The starting design was a 67-residue minibinder whose two helices, joined by a loop, lay against the helices of a phasin domain-containing protein from Alcaligenaceae.

Starting design: MTKEQREELASLLYRGFKVIVALLKIHDKRQTRGFGVNFKEVRRQLEELGEEIAYIDRRIKKIFEES

Target: MQPDYEPYLALYKYGLNTALAMAENYFDSARQLRALQLKTDKDMLAFAQQAHAEMESMSTVAAICSYQQKLAADLLGRELDYLREIEKIARAASASASATLRDSKNPWQERVSEVAFDVGQFLANGNATSSAGGKNA

Folding the sequences together gives this model.
Amino acid sequence: MQPDYEPYLALYKYGLNTALAMAENYFDSARQLRALQLKTDKDMLAFAQQAHAEMESMSTVAAICSYQQKLAADLLGRELDYLREIEKIARAASASASATLRDSKNPWQERVSEVAFDVGQFLANGNATSSAGGKNA
Amino acid sequence: MTKEQREELASLLYRGFKVIVALLKIHDKRQTRGFGVNFKEVRRQLEELGEEIAYIDRRIKKIFEES
């Protein structure tokens, strides 16, 4: 009876370590996202400053029209690049989360991993999904 | 340039300005949502704006070729 608490302590420690590993993945991904956002804001500021200076030197309707179209195309390209970079970070974070859960396989871990995954999803998504509708049967 | 061409050009400039504003709004909204970004919807919005840019460009070029 005295040693019987050892399996329960091991299970608790495993559950806590799994939750901490998921939190680590979340904050590393958030760090990467914020670094990308800062870089993008710096790039956009420089872009706006250059565009402002170039517009001041334009005096014809044709030049202004042409430059407006260049600005729009350049902005579109930058937004597509930004979307691609965020998508890369999101995919890497999802892959890391899945790998963390796979490395923890045993019968006790299925229940704990379900809770840890739900917490990780909640933190990543900001409670976007309601848990409406249980299944019958 | 005819009166009709000047009126169309003014309209095209306004639509181009709206495209630029829309791109900046998409940027700001996506910065605040982070990982909550709907990639498929944002890509669709960017594709629509790209089509508008191309249309405006064709119309502007035609006006200046004709004048």

Nothing was measured at the bench; every structure and every effect on binding was predicted by a model.

At one end of the interface, the binder's L9, L13, I60 and F64 gathered around target C65. In the middle, binder I20, L23, L46 and I53 covered a nonpolar stretch formed by target A72, L75, L76 and L80. At the other end, binder F35, F39 and V42 lay against a patch that included target L33, L83, I86 and A90. Binder H27 and Q31 supplied hydrogen bonds, and binder R43 formed a salt bridge with target E87. This design was the first baseline, and each mutant was made from the best design available at the time.

Q31R changed a binder glutamine that hydrogen-bonded to target Q37, D41 and Y82. The predicted outcome for engagement of the target was no change. The arginine kept a backbone hydrogen bond to Q37 and formed a salt bridge with D41, but lost Y82. The new charge pair may have roughly repaid the lost contacts, and Q31 was retained.

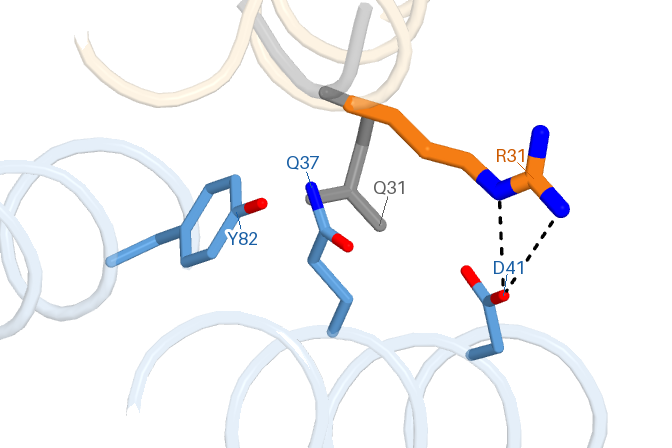
Q31R is shown with the old side chain in gray, the new one in orange, and target Q37, D41 and Y82 in blue. Each close-up shows one of several predicted models, with close polar atoms joined by dashes; the description keeps to bonds found in a majority of the models.

L13F replaced a first-helix leucine that rested on target C65 and made a backbone hydrogen bond to target Q68. Predicted binding was on par with the baseline. The phenylalanine kept that bond and leaned on Q68 instead of C65, apparently an even trade, so L13 stayed.

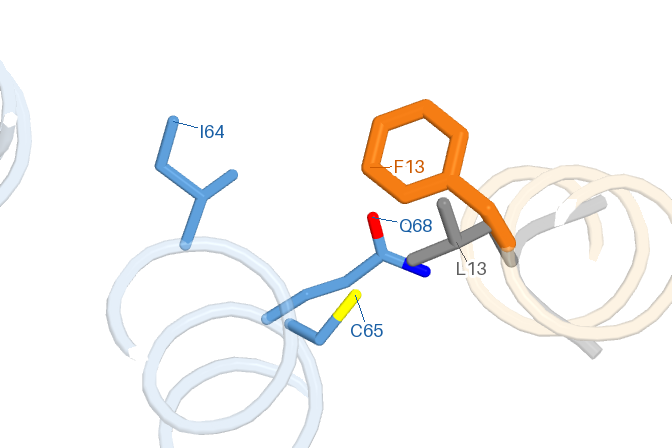
L13F is shown beside target I64, C65 and Q68.

V42T put a hydroxyl in place of one methyl group of a second-helix valine that touched target L83. The mutation improved predicted binding, and this mutant became the baseline. Threonine, which has nearly the shape of valine, touched the same L83, so the contacts did not explain the gain.

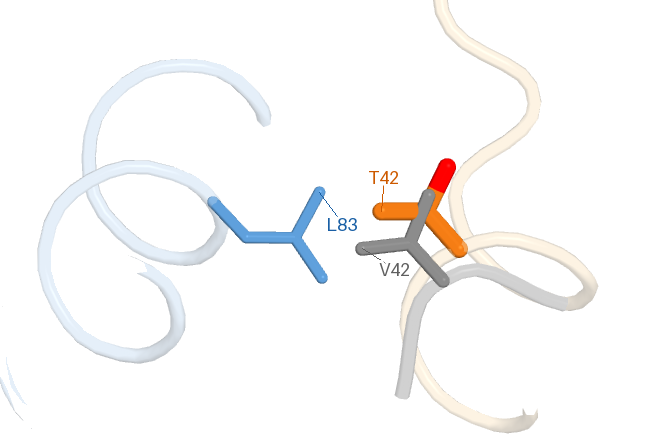
V42T is shown with target L83.

L46K placed a lysine in the second helix, where leucine had nestled among target L76, E79 and L80. Against the new baseline, its modelled binding was judged worse. The lysine kept all three neighbors and hydrogen-bonded to the E79 backbone. Elsewhere, binder H27 gained contacts with target T40 and D41, while binder R30 lost its contact with target L83. Placing a charge between two leucines without a salt bridge probably cost more than the new contacts returned, and L46 was kept.

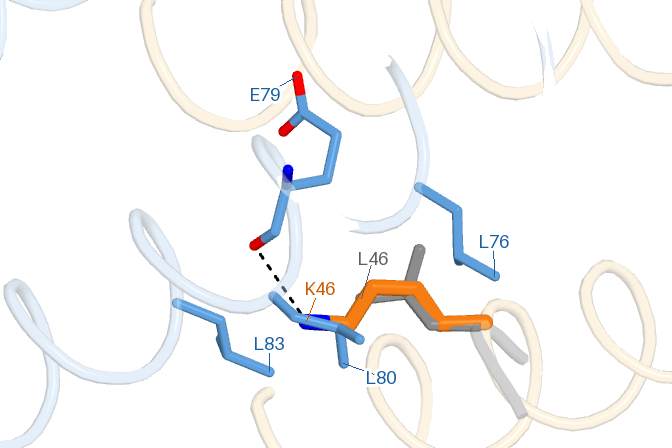
L46K is shown among target L76, E79, L80 and L83.

R30M changed a first-helix arginine that, in the baseline, lay against target E79, Y82 and L83, holding E79 by a salt bridge and a hydrogen bond to its backbone. The predicted outcome was a large improvement. Methionine gave up those polar bonds but kept all three neighbors and reached target I86. Binder H27 also gained target M44, while binder I20 lost target L75. The largely hydrophobic patch probably suited a flexible, uncharged side chain better than a charged one, and V42T/R30M became the baseline.

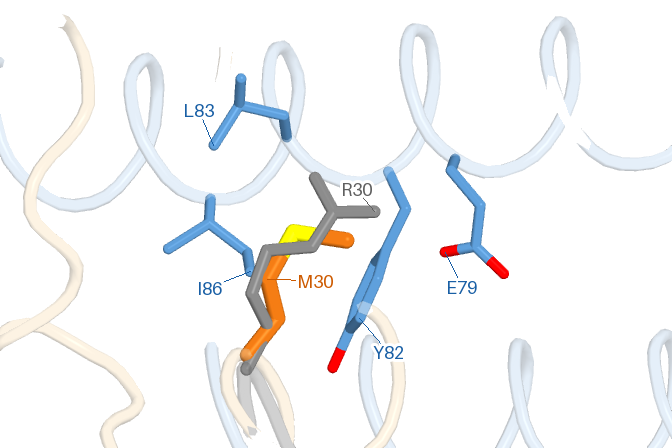
R30M is shown with target E79, Y82, L83 and I86.

I56V trimmed one carbon from a second-helix isoleucine that leaned on target Q69. Computed binding was level with the baseline. Valine still reached Q69, suggesting that the extra carbon contributed little, and the mutation was not carried forward.

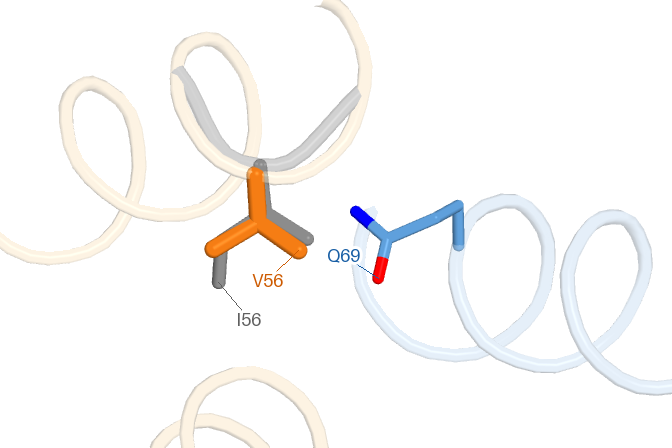
I56V is shown next to target Q69.

H27Y enlarged a first-helix histidine that touched target M44, E79 and Y82 and hydrogen-bonded to E79. It did essentially nothing to predicted binding. Tyrosine left E79, kept M44 and Y82, and added a contact with target T40 and hydrogen bonds to target D41. Binder L23 and Q31 also gained contacts. One polar partner had seemingly been exchanged for another of similar worth, and H27 remained.

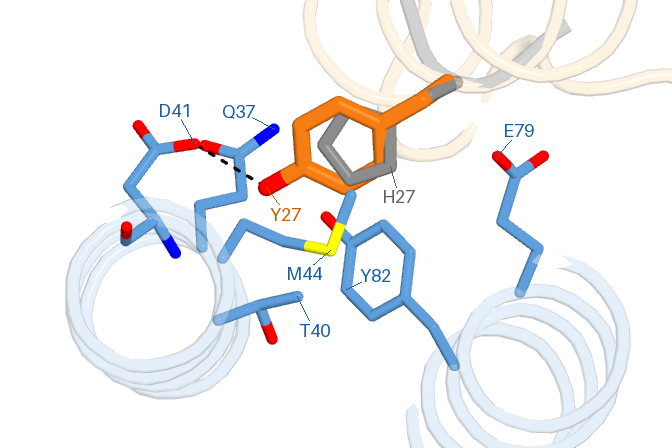
H27Y is shown with target T40, D41, M44, E79 and Y82.

L23D introduced an acid where a first-helix leucine had covered target L75 and L76. Its predicted binding was judged equivalent to that of the baseline. Aspartate touched L75 and made a hydrogen bond to the L76 backbone, but sat near the like charge of target E79, and binder H27 lost target M44. The contacts did not explain why this unfavorable-looking chemistry was tolerated. The baseline kept L23.

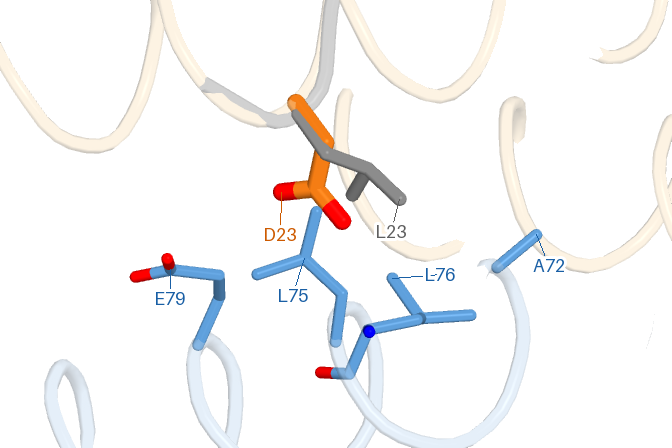
L23D is shown beside target A72, L75, L76 and E79.

D57M replaced a second-helix aspartate that only grazed target Q69. For predicted engagement of the target, the result was no change. Methionine settled more fully against Q69, but nonpolar contact with a polar side chain probably offered little, and D57 stayed.

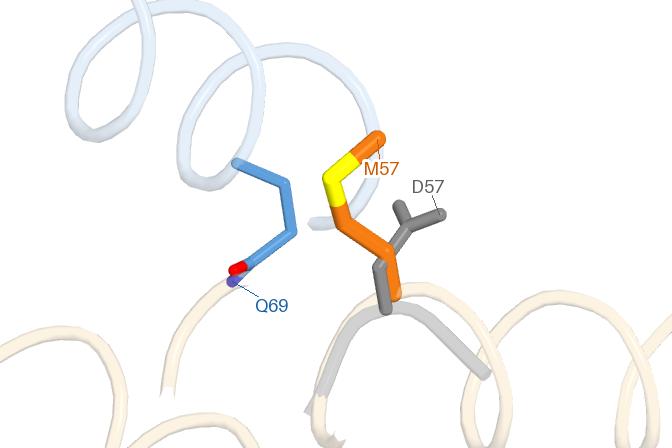
D57M is shown with target Q69.

F35K altered the loop phenylalanine that lay across target S29, L33, I89 and A90. Modelled binding afterward matched the baseline. Lysine hydrogen-bonded to S29 and kept the other three contacts, so its long carbon chain may have stood in for the ring. F35 was retained.

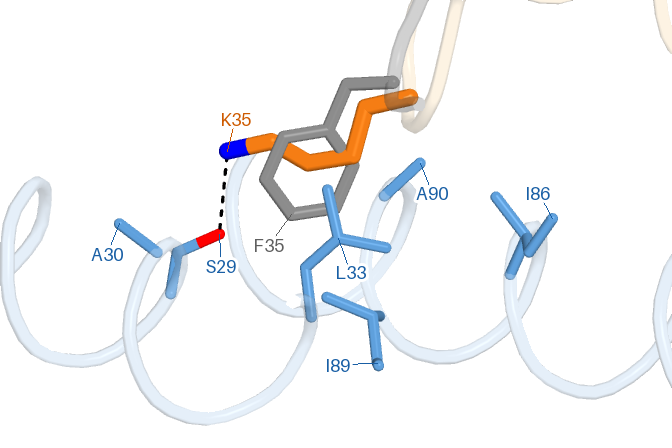
F35K is shown among target S29, L33, I89 and A90.

F39N put a small amide in place of a second-helix ring that, in the baseline, touched target L83, I86 and E87. This had essentially no effect on computed binding. Asparagine kept L83 and E87 but lost I86, and binder R43 came near the like charge of target R84. With binder M30 also covering I86, the ring may have been dispensable, but the baseline stood.

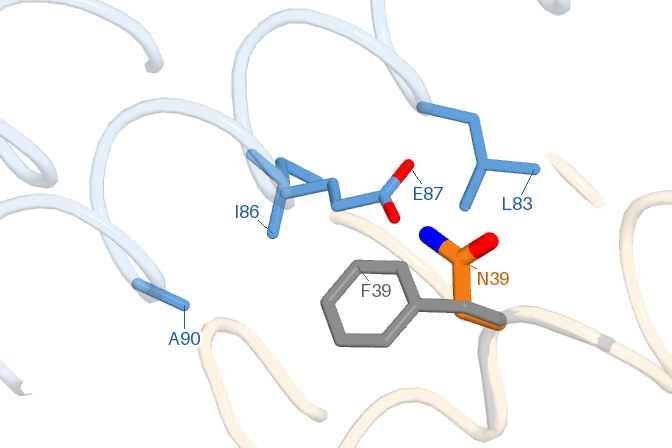
F39N is shown with target L83, I86, E87 and A90.

I56H placed a polar ring where isoleucine rested on target Q69. Set against the baseline, its predicted binding was judged the same. Histidine only brushed Q69, while binder L9 gained target V61. Together with I56V, this suggested that little depended on close packing here, and I56 stayed.

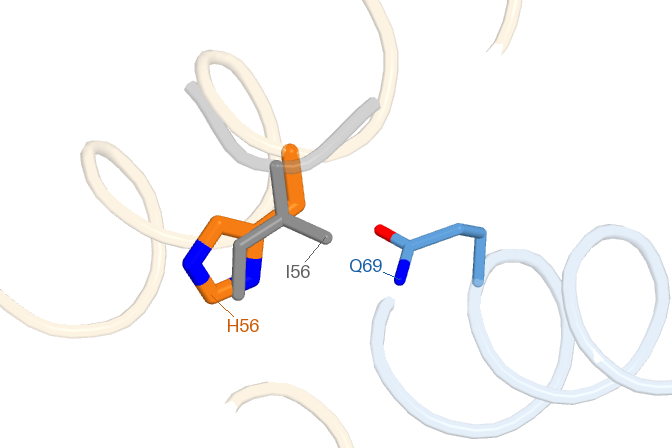
I56H is shown beside target Q69.

L23A cut the leucine over target L75 and L76 back to a methyl group. The computed outcome was no change in engagement. Alanine touched only L75. Binder L46 and I53 also lost contact with target L76, while binder L49 gained it. As with L23D, the full leucine seemed unnecessary, perhaps because nearby packing could adjust. The mutation was not kept.

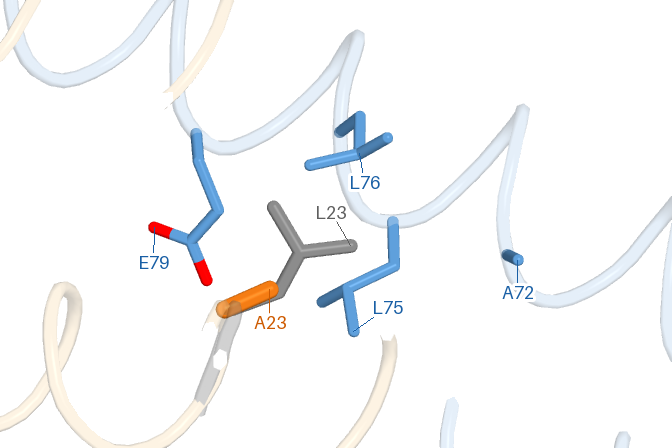
L23A is shown with target A72, L75, L76 and E79.

T42I exchanged the threonine against target L83 for a larger, nonpolar residue. Predicted binding was comparable to the baseline, and T42 stayed. Isoleucine touched L83 just as valine and threonine had. The hydroxyl therefore did not appear essential, at least with M30 present, and the earlier gain from V42T remained unexplained.

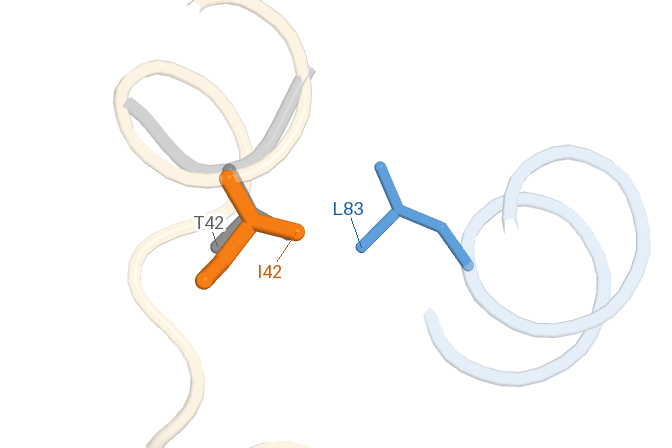
T42I is shown next to target L83.

D57S removed the charge from the aspartate that skimmed target Q69. It left modelled binding essentially where it was. Serine made a hydrogen bond to Q69, which may merely have replaced bonds to water. As with methionine at this position, closer contact brought no evident benefit, and D57 remained.

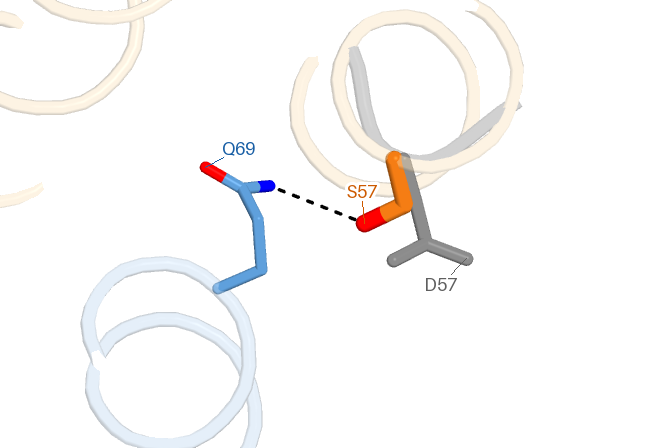
D57S is shown with target Q69.

L13Y placed a tyrosine where leucine touched target C65 and hydrogen-bonded through its backbone to target Q68. Its computed binding was judged equivalent to that of the baseline. Tyrosine kept the bond and spread over target I64, C65 and Q68, but binder F64 lost C65 and binder H27 lost target M44. As with L13F, an aromatic ring seemed to redistribute contacts without net gain, so L13 was kept.

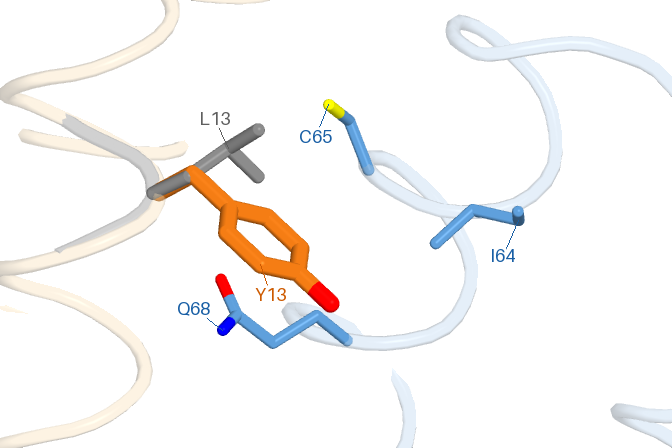
L13Y is shown beside target I64, C65 and Q68.

The best design overall was R30M/V42T. Its predicted binding was far better than that of the starting design, and its interface was modelled with confidence.

Final design: MTKEQREELASLLYRGFKVIVALLKIHDKMQTRGFGVNFKETRRQLEELGEEIAYIDRRIKKIFEES

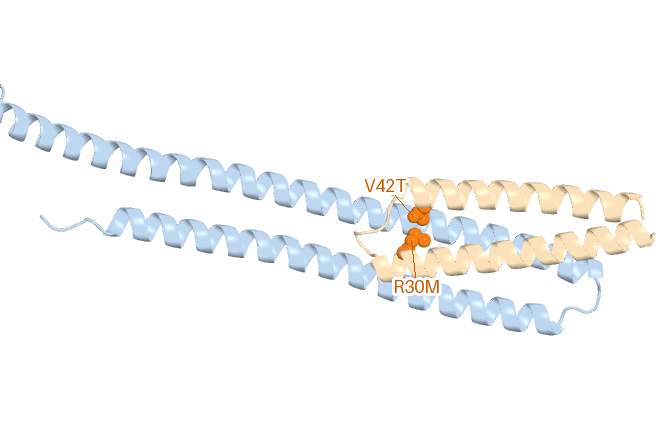
The final complex is shown with the target in pale blue, the binder in pale orange, and the R30M and V42T side chains as orange spheres.

The predictions favored a binder that covered the target's hydrophobic surface from L76 to I86 with uncharged side chains. The clearest preferences were for methionine over arginine at binder position 30, even at the price of a salt bridge, and for leucine over lysine at position 46. Positive charge was the thing to avoid at both, despite the nearby target E79. Against target L83, position 42 did better with threonine than valine, and isoleucine later matched threonine.

Around that center, the modelled interface rested on nonpolar binder residues L9, I20, I53, I60 and F64 and on the salt bridge from binder R43 to target E87, none of which was tested by mutation. Binder positions 27 and 31 accepted other side chains able to make polar bonds with target D41. Binder positions 13, 23, 35, 39, 56 and 57 tolerated every single mutation tried, and the predictions gave no reward for an aromatic ring near target C65 or for closer contact with target Q69.